# An antibody Fv against a nuclear transport factor 2 family protein

The target was a nuclear transport factor 2 family protein from Rhodospirillales: MNTEDRLAAARRYAAYFEALSPETLPDLDRYVTKEVHFRDPFNDFIGRPLMERAFRHMFDLLDDVRFEVHDLACSDRAAYLRWSMIYRRKQGSEQCIEGMSEILLADDGRVQMHIDHWDAAGQLYERLPVLGGLLRLVRRRLQVD

The starting Fv, numbered sequentially along each chain, was: VH: EVQLVESGGGLIQPGGSLRLSCAASGLISPHQKMHWVRQAPGKGLEWVSVLYYGGNTNYADSVKGRFTISRNNSKNTLYLQMNSLRAEDTAIYYCARGSVVGFPSWGQGTLVTVSS VL: DIQMTQSPSSVSASVGDRVTITCRASQGINDELAWYQQKPGKAPQLLIYAADFRPSGVPPRFSGSGSGTDFTLTITSLQPEDFASYYCQQYSRGGPFTFGGGTKVEIK

This is the structural model for those sequences.
Amino acid sequence: MNTEDRLAAARRYAAYFEALSPETLPDLDRYVTKEVHFRDPFNDFIGRPLMERAFRHMFDLLDDVRFEVHDLACSDRAAYLRWSMIYRRKQGSEQCIEGMSEILLADDGRVQMHIDHWDAAGQLYERLPVLGGLLRLVRRRLQVD
Amino acid sequence: EVQLVESGGGLIQPGGSLRLSCAASGLISPHQKMHWVRQAPGKGLEWVSVLYYGGNTNYADSVKGRFTISRNNSKNTLYLQMNSLRAEDTAIYYCARGSVVGFPSWGQGTLVTVSS
Amino acid sequence: DIQMTQSPSSVSASVGDRVTITCRASQGINDELAWYQQKPGKAPQLLIYAADFRPSGVPPRFSGSGSGTDFTLTITSLQPEDFASYYCQQYSRGGPFTFGGGTKVEIK
């Protein structure tokens, strides 16, 4: 797959993600391979059914979830997306997670590997009661003062 | 949902200056690309400028050197500084949110009239 | 810059008609093409992106097709609210982001 084709396929995938909802989630089979490798800070698995299940679980736990894909770049082998996930906690305020994804494409233009890179400690865990306090203490030890 | 509201339009003489503002409501990522697009009366859409993540900018040739796009993240506001205005700059100016898939969100526009 | 040639410049049609609008890019843009609808006195609204992707809330009678240089917007059963101006836009290569000249769809 040449760089132009990789860019085009990655843009179509990004477009799907900006349209992602419980209603469009079944369309995953048009955008990822059956044996897609998905990894994020919480998950590492192979298989489109597991990926669909992971995203459905996310929609069940959170309100008003949307993705905004801000930028895209390609290397000789991979595509990289810069995104925000915007959501509400149940009975809570709007929140935002900023992250990046590394994407490998199959020859047919579907995604065969999707790895999410984002700071779960700073953007999620540190906001939890008790655990957040412990993590902030560790962070203070490592910070440049 | 993010809403965009432009302001600062008005009547100005050729050679004058104006600054347009675009206020955003709701949570906007600092990675968000923001655009200005204009439409002369009875004419089509013309892209004017983009502000990228990280502060890089680009401009249409027709405004390069005269217009400057900027943002104030603490106020959640995009600006277009327009200098050395000409009659052909008369248009409705829209701000728009950009993504890798075009411009999904637009403001309502603000009218700039450049006339003697 | 990539120039966008849009045709026709206007079309007269009746409710229920099929309307086809074409857009041609001066250089290959893959699928990096959007269509916008603009009603009089209103801001443009995104109708189609990535050549054939329909955002949530856009009626299924709107569809896009094409890749490379030749693109089409089709309205399969024109409704009264569809009488508006339509613009294509390329968003390739990080800009400039040029628009087609527009197509006005008018009641016959």
């Amino acid at each position: 797959m040449n760089t132009e084709d990789r860019l085009a396929a990655a843009r179509r995938y990004a477009a799907y993600f900006e349209a992602l909802s419980p209603e469009t989630l079944p369309d995953l089979d048009r955008y990822v391979t059956k044996e897609v490798h998905f990894r994020d800070p919480f998950n590492d698995f192979i298989g489109r059914p597991l990926m669909e299940r992971a995203f459905r679980h996310m929609f069940d736990l959170l309100d008003d979830v949307r993705f905004e894909v801000h930028d895209l770049a390609c290397s000789d082998r991979a595509a990289y997306l810069r995104w925000s996930m915007i959501y509400r906690r149940k009975q809570g305020s709007e929140q935002c997670i900023e992250g990046m994804s590394e994407i490998l494409l199959a020859d047919d233009g579907r995604v065969q590997m999707h790895i999410d890179h984002w700071d779960a400690a700073g953007q999620l865990y540190e906001r939890l009661p008790v655990l957040g306090g412990l993590l902030r203490l560790v962070r203070r030890r490592l910070q440049v003062d | 949902e993010v809403q965009l509201v432009e302001s600062g339009g008005g009547l100005i003489q050729p050679g004058g200056s104006l600054r347009l503002s675009c206020a955003a409501s709701g949570l906007i990522s600092p990675h968000q690309k923001m655009h200005w697009v204009r439409q002369a009366p009875g004419k089509g859409l013309e892209w004017v400028s983009v502000l990228y993540y990280g502060g890089n900018t680009n401009y249409a040739d027709s405004v390069k050197g005269r217009f400057t796009i900027s943002r104030n993240n603490s106020k959640n506001t995009l600006y277009l500084q327009m200098n050395s205005l000409r009659a052909e700059d008369t248009a409705i100016y829209y701000c728009a949110r950009g993504s890798v898939v075009g411009f999904p969100s637009w403001g309502q526009g603000t009218l700039v009239t450049v006339s003697s | 810059d990539i120039q966008m040639t849009q045709s026709p410049s206007s079309v007269s049609a009746s409710v229920g008609d099929r309307v086809t609008i074409t857009c041609r890019a001066s250089q290959g843009i893959n699928d990096e093409l959007a269509w916008y609808q603009q009603k009089p006195g209103k801001a443009p609204q995104l109708l189609i992106y990535a050549a054939d992707f329909r955002p949530s809330g856009v009626p299924p009678r709107f569809s896009g097709s094409g890749s490379g240089t030749d693109f089409t917007l089709t309205i399969t059963s024109l409704q009264p609210e569809d009488f508006a101006s339509y613009y294509c836009q390329q968003y390739s290569r990080g800009g400039p982001f040029t628009f087609g000249g527009g197509t006005k769809v008018e009641i016959k």

All structures and binding outcomes described here were predicted by a computational model, and none was measured.

## CDR-H1, CDR-L2 and the charged contacts

The first variant was VH S29→Q + VH Q32→T, both in CDR-H1. VH S29 had lain against target H70 and hydrogen-bonded to H70, S84 and E98 on the target's strands, while VH Q32 had only grazed target E68 and H70. The pair was predicted to impair binding and was dropped. No reliable pose emerged. Glutamine may have been too long for a site that suited serine, but neither change could be blamed alone.

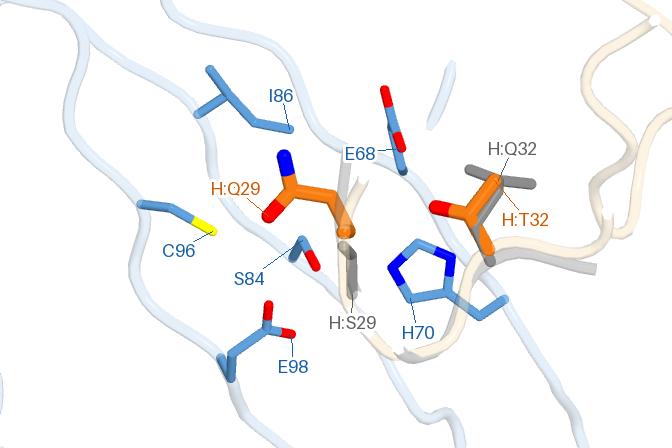
VH S29→Q + VH Q32→T, with old side chains in gray, new ones in orange, and target E68, H70, S84, I86, C96 and E98 in blue. Only one of the repeated predictions is pictured each time, with dashes for its possible hydrogen bonds; the description keeps to bonds found in a majority of the models.

Next came VL Y49→F + VL A50→K. The framework residue VL Y49 had rested on the target's helical A15 and hydrogen-bonded to its backbone, and VL A50 in CDR-L2 had brushed the same alanine. This variant was predicted to bind more weakly than the starting design and was set aside. It could not be placed on the target with confidence, so there were no contacts to explain the loss.

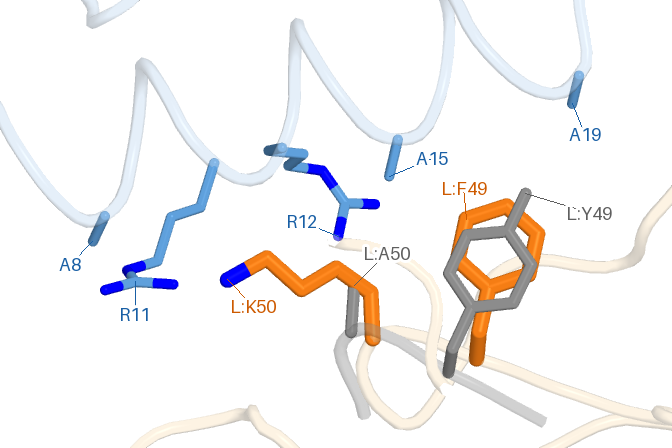
VL Y49→F + VL A50→K, with target A8, R11, R12, A15 and A19.

VH R97→Y replaced a CDR-H3 arginine that had lain against target E68 in a salt bridge. Weaker binding was predicted, and the arginine stayed. The variant had no dependable pose, but a likely cost was the loss of a positive charge opposite the glutamate.

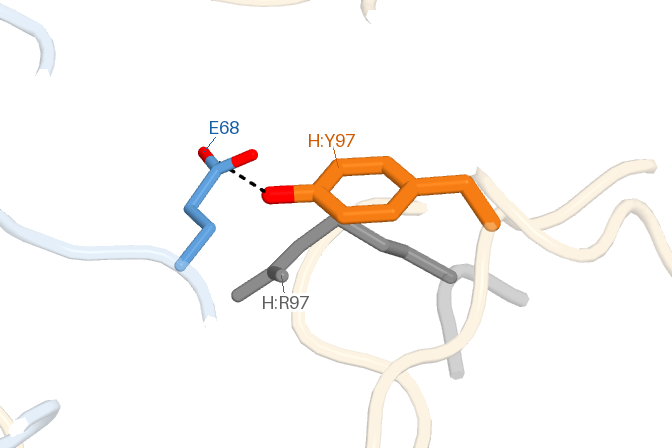
VH R97→Y, with target E68.

In VH K33→T + VL E32→Y, the old CDR-H1 lysine had hydrogen-bonded to the backbone of target H70, and the old CDR-L1 glutamate had formed a salt bridge along target R11. Predicted binding was about the same, so the starting design remained the best design so far. VH T33 made no lasting contact, whereas VL Y32 lay against target L7 and R11 and hydrogen-bonded to the latter.

The pose also shifted. VH R97 exchanged target E68 for E18, and VL D31 gained a salt bridge to target R11, while VH S29 lost its packing on target H70 and VL Y49 its bond to target A15. These gains and losses may have balanced.

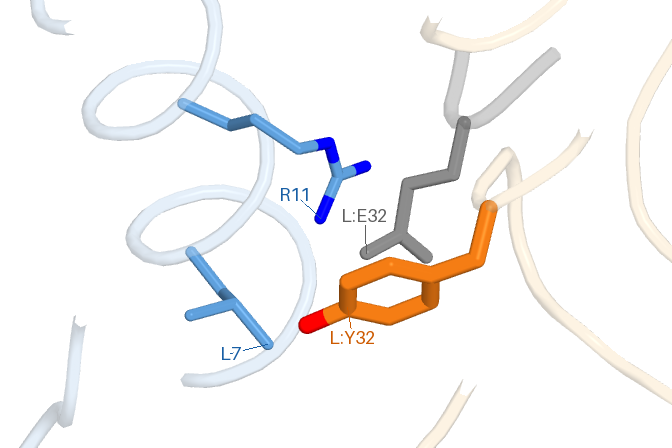
VL E32→Y, with target L7 and R11.

## The VL framework and CDR-H3

VL Y49→F was then made alone, removing the hydroxyl that had bonded to the backbone of target A15. It was predicted to improve binding and became the best design so far. The ring still rested on target A15, and new salt bridges joined VH R97 to target E18 and VL D31 to target R11. A partly buried hydroxyl must shed water, and its hydrogen bond may not have repaid that cost. The result also pointed to VL A50→K as the harmful member of the earlier pair, perhaps because it placed a long, positive side chain near target R11 and R12.

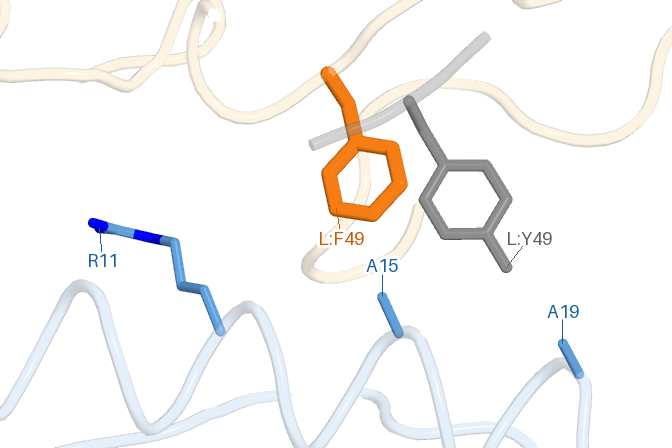
VL Y49→F, with target R11, A15 and A19.

On that background, VH S99→V replaced a CDR-H3 serine that had scarcely reached target E18 and V69. The variant was predicted to bind far more tightly and was carried forward. VH V99 packed against target E68, and packing spread to VH V100 on target H70 and VL F49 on target E18. VH R97 lost its bridge to target E18 and its packing on E68, though it kept the E68 salt bridge. A backbone hydrogen bond to target E94 passed from VH L27 to VH E1. Valine probably filled space that serine had left open, and its branched β-carbon may have steadied the loop.

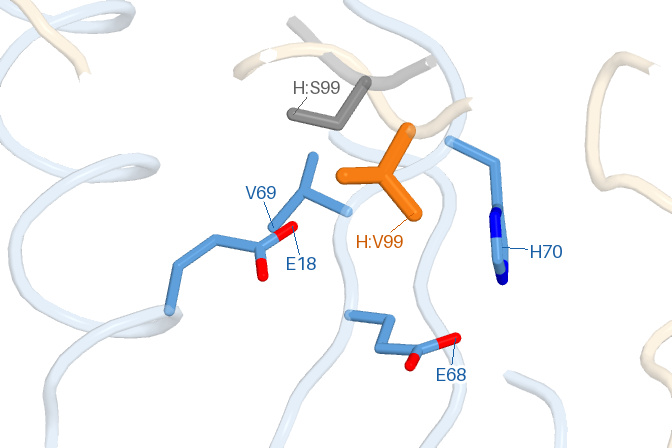
VH S99→V, with target E18, E68, V69 and H70.

Further along the loop, VH V101→L lengthened a side chain that had sat against target A15 and E18. The change left predicted binding essentially unaltered and was not kept. Leucine held both contacts and reached target A14. VL D31 gained a salt bridge to target R11, but VL F53 came away from target A19. The site apparently had room for a larger residue without rewarding it.

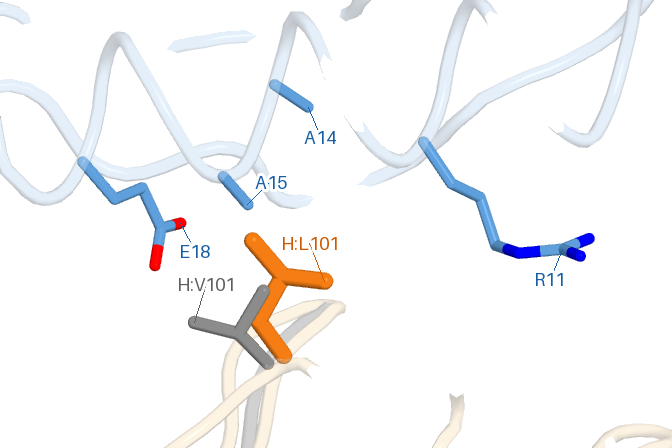
VH V101→L, with target R11, A14, A15 and E18.

## VL against the target helices

VL D31→N neutralized a CDR-L1 aspartate that had formed a salt bridge with target R12. It was predicted to impair binding relative to the best design so far, and aspartate was retained. Asparagine made only glancing contact with target R12, which also lost its hydrogen bond to the VL A50 backbone and its packing with VL F53. Because the two side chains are nearly alike in shape, the charge had probably held the arginine where these other partners could reach it.

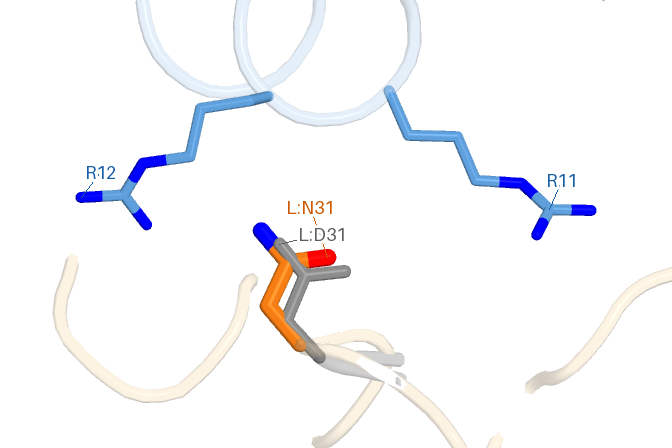
VL D31→N, with target R11 and R12.

VL F49→Y returned the hydroxyl to a ring that by now covered target A15, E18 and A19. The model predicted weaker binding, so phenylalanine stayed. Tyrosine hydrogen-bonded to the backbone of target A15 and A19 and still lay on A15 and E18. However, it no longer packed against A19, and VH V101 lost contact with target E18. As in the earlier comparison at this position, nonpolar packing seemed to be worth more than added hydrogen bonds.

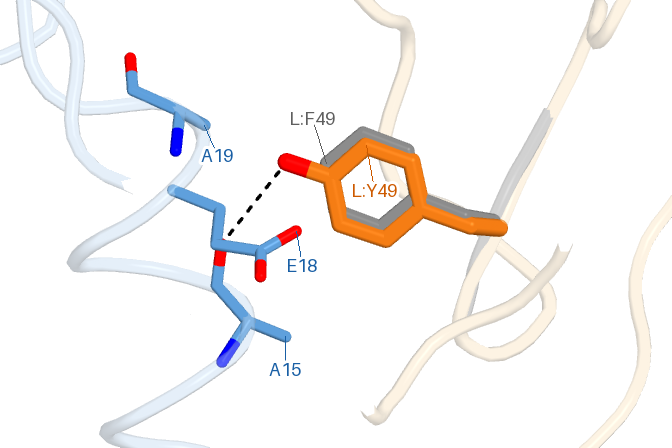
VL F49→Y, with target A15, E18 and A19.

In CDR-L2, VL F53→Y altered a ring that had nestled among target R12, A15, Y16 and A19. This variant was predicted to bind more weakly and was discarded. Tyrosine stayed on target Y16 and A19 and hydrogen-bonded to target Y31, but left R12 and A15. Target R12 also lost its salt bridges to VL D31 and VL D52 and its bond to the VL A50 backbone. Accommodating the hydroxyl may have moved the ring and unsettled the network around that arginine.

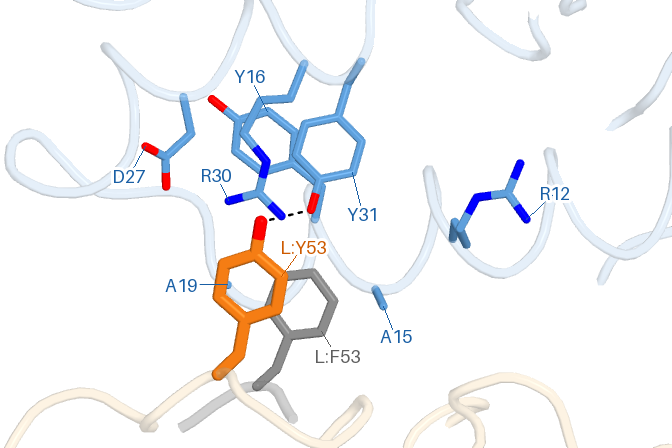
VL F53→Y, with target R12, A15, Y16, A19, D27, R30 and Y31.

## The VH loops and CDR-L1

VH S29→F put an aromatic ring in place of the serine that had hydrogen-bonded to target H70, S84 and E98. Much weaker binding was predicted, and the change was rejected. Phenylalanine found no stable contact, and CDR-H1 sat differently: VH L27 left target E94, Q95 and C96, VH I28 met target E98, and VH H31 hydrogen-bonded to target R82 and E98. The polar niche probably could not admit a larger side chain, which would also fit the earlier variant with glutamine here.

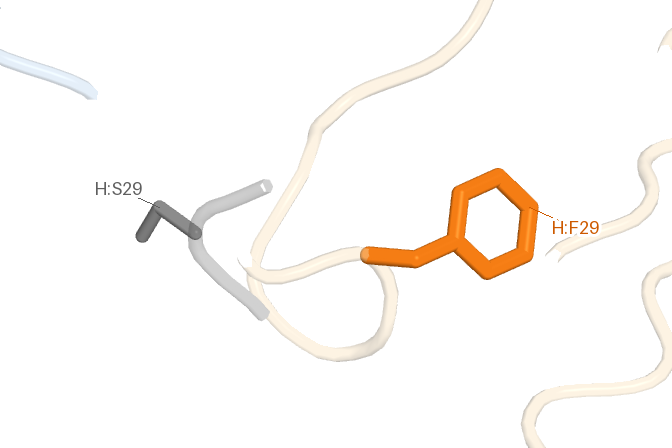
VH S29→F, with the old binder laid onto the new pose and no target residue near enough to be drawn.

VH V101→T exchanged a methyl group for a hydroxyl where valine had touched target A15 and E18. It made no appreciable difference to predicted binding, and valine remained. Threonine kept the contact with target A15 and hydrogen-bonded to E18, plausibly making up for the packing it gave up. Together with the leucine variant, this suggested a tolerant position.

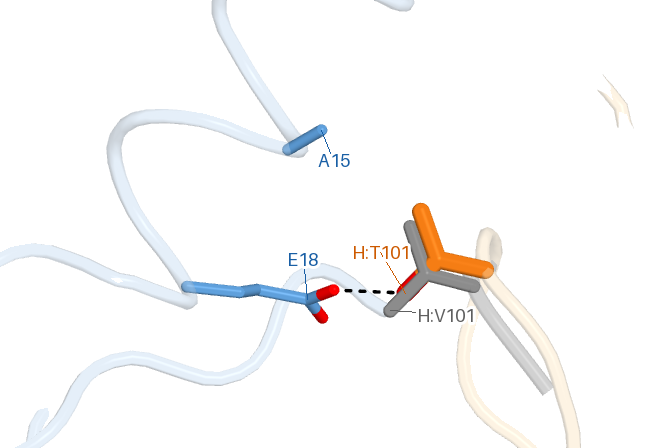
VH V101→T, with target A15 and E18.

VH R97→H changed the arginine that had been paired with target E68. The variant was predicted to bind more weakly than the best design so far and was not adopted. Histidine made a hydrogen bond to target E68, and VL F53 gained contact with target Y31. Being shorter and mostly neutral, histidine probably could not replace the salt bridge, in line with the result for tyrosine here.

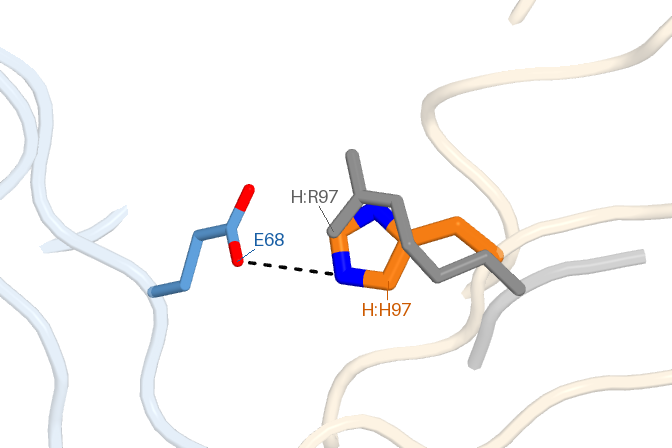
VH R97→H, with target E68.

VH V99→T + VL E32→A replaced a valine that had packed against target E68 and a glutamate that had lain along target R11 in a salt bridge. Together they were predicted to improve binding, and both were kept. VH T99 retained the contact with target E68 and added packing and a hydrogen bond to target E18. VL A32 still touched target R11, which gained a hydrogen bond to the VL S92 backbone, and VL N30 settled against target A8. Threonine may have preserved valine's branched shape while supplying a polar partner, and alanine may have let VL approach more closely. Neither change was tried alone, so the credit could not be divided.

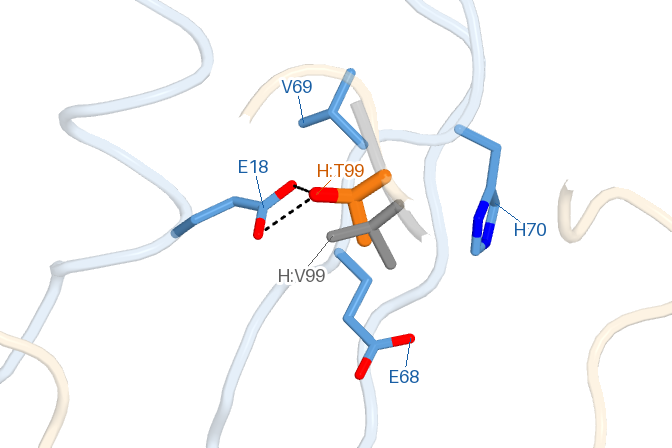
VH V99→T, with target E18, E68, V69 and H70.

## The interface as a whole

The best design overall carried VH S99→T + VL E32→A + VL Y49→F: VH: EVQLVESGGGLIQPGGSLRLSCAASGLISPHQKMHWVRQAPGKGLEWVSVLYYGGNTNYADSVKGRFTISRNNSKNTLYLQMNSLRAEDTAIYYCARGTVVGFPSWGQGTLVTVSS VL: DIQMTQSPSSVSASVGDRVTITCRASQGINDALAWYQQKPGKAPQLLIFAADFRPSGVPPRFSGSGSGTDFTLTITSLQPEDFASYYCQQYSRGGPFTFGGGTKVEIK

It was predicted to bind far more tightly than the starting design, with moderate confidence in the modelled interface.

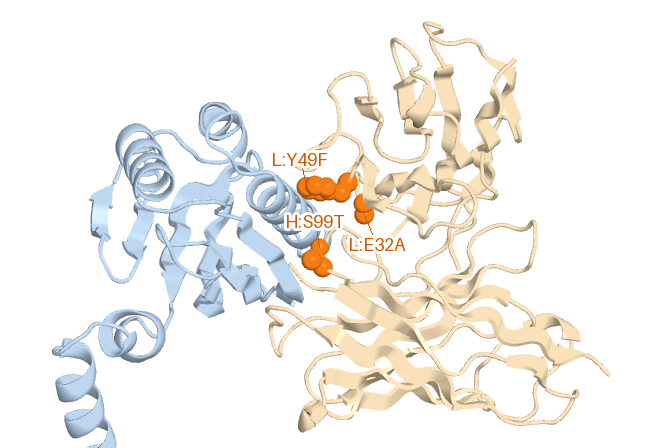
The final complex, with the target in pale blue, the binder in pale orange and side chains that differ from the start as orange spheres.

Against the target's strands, the predictions favored a small hydrogen-bonding serine at VH 29, facing target H70, S84 and E98, and a positively charged arginine at VH 97, facing target E68. A β-branched residue suited VH 99, with threonine also able to bond to target E18. VH L27, H31 and V100 supplied further packing, and VH V100 paired backbone to backbone with target V69, but these positions were never varied. VH 101 accepted valine, leucine and threonine about equally.

Against the helices, the predictions favored phenylalanines at VL 49 and VL 53 over target A15 and A19, and an aspartate at VL 31 that joined VL D52 in holding target R12. The salt bridge from VL 32 to target R11 appeared dispensable, at least alongside the accompanying changes. The changes to avoid were bulk at VH 29, loss of charge at VH 97 or VL 31, lysine at VL 50, and a hydroxyl on either phenylalanine, even where it made a new hydrogen bond.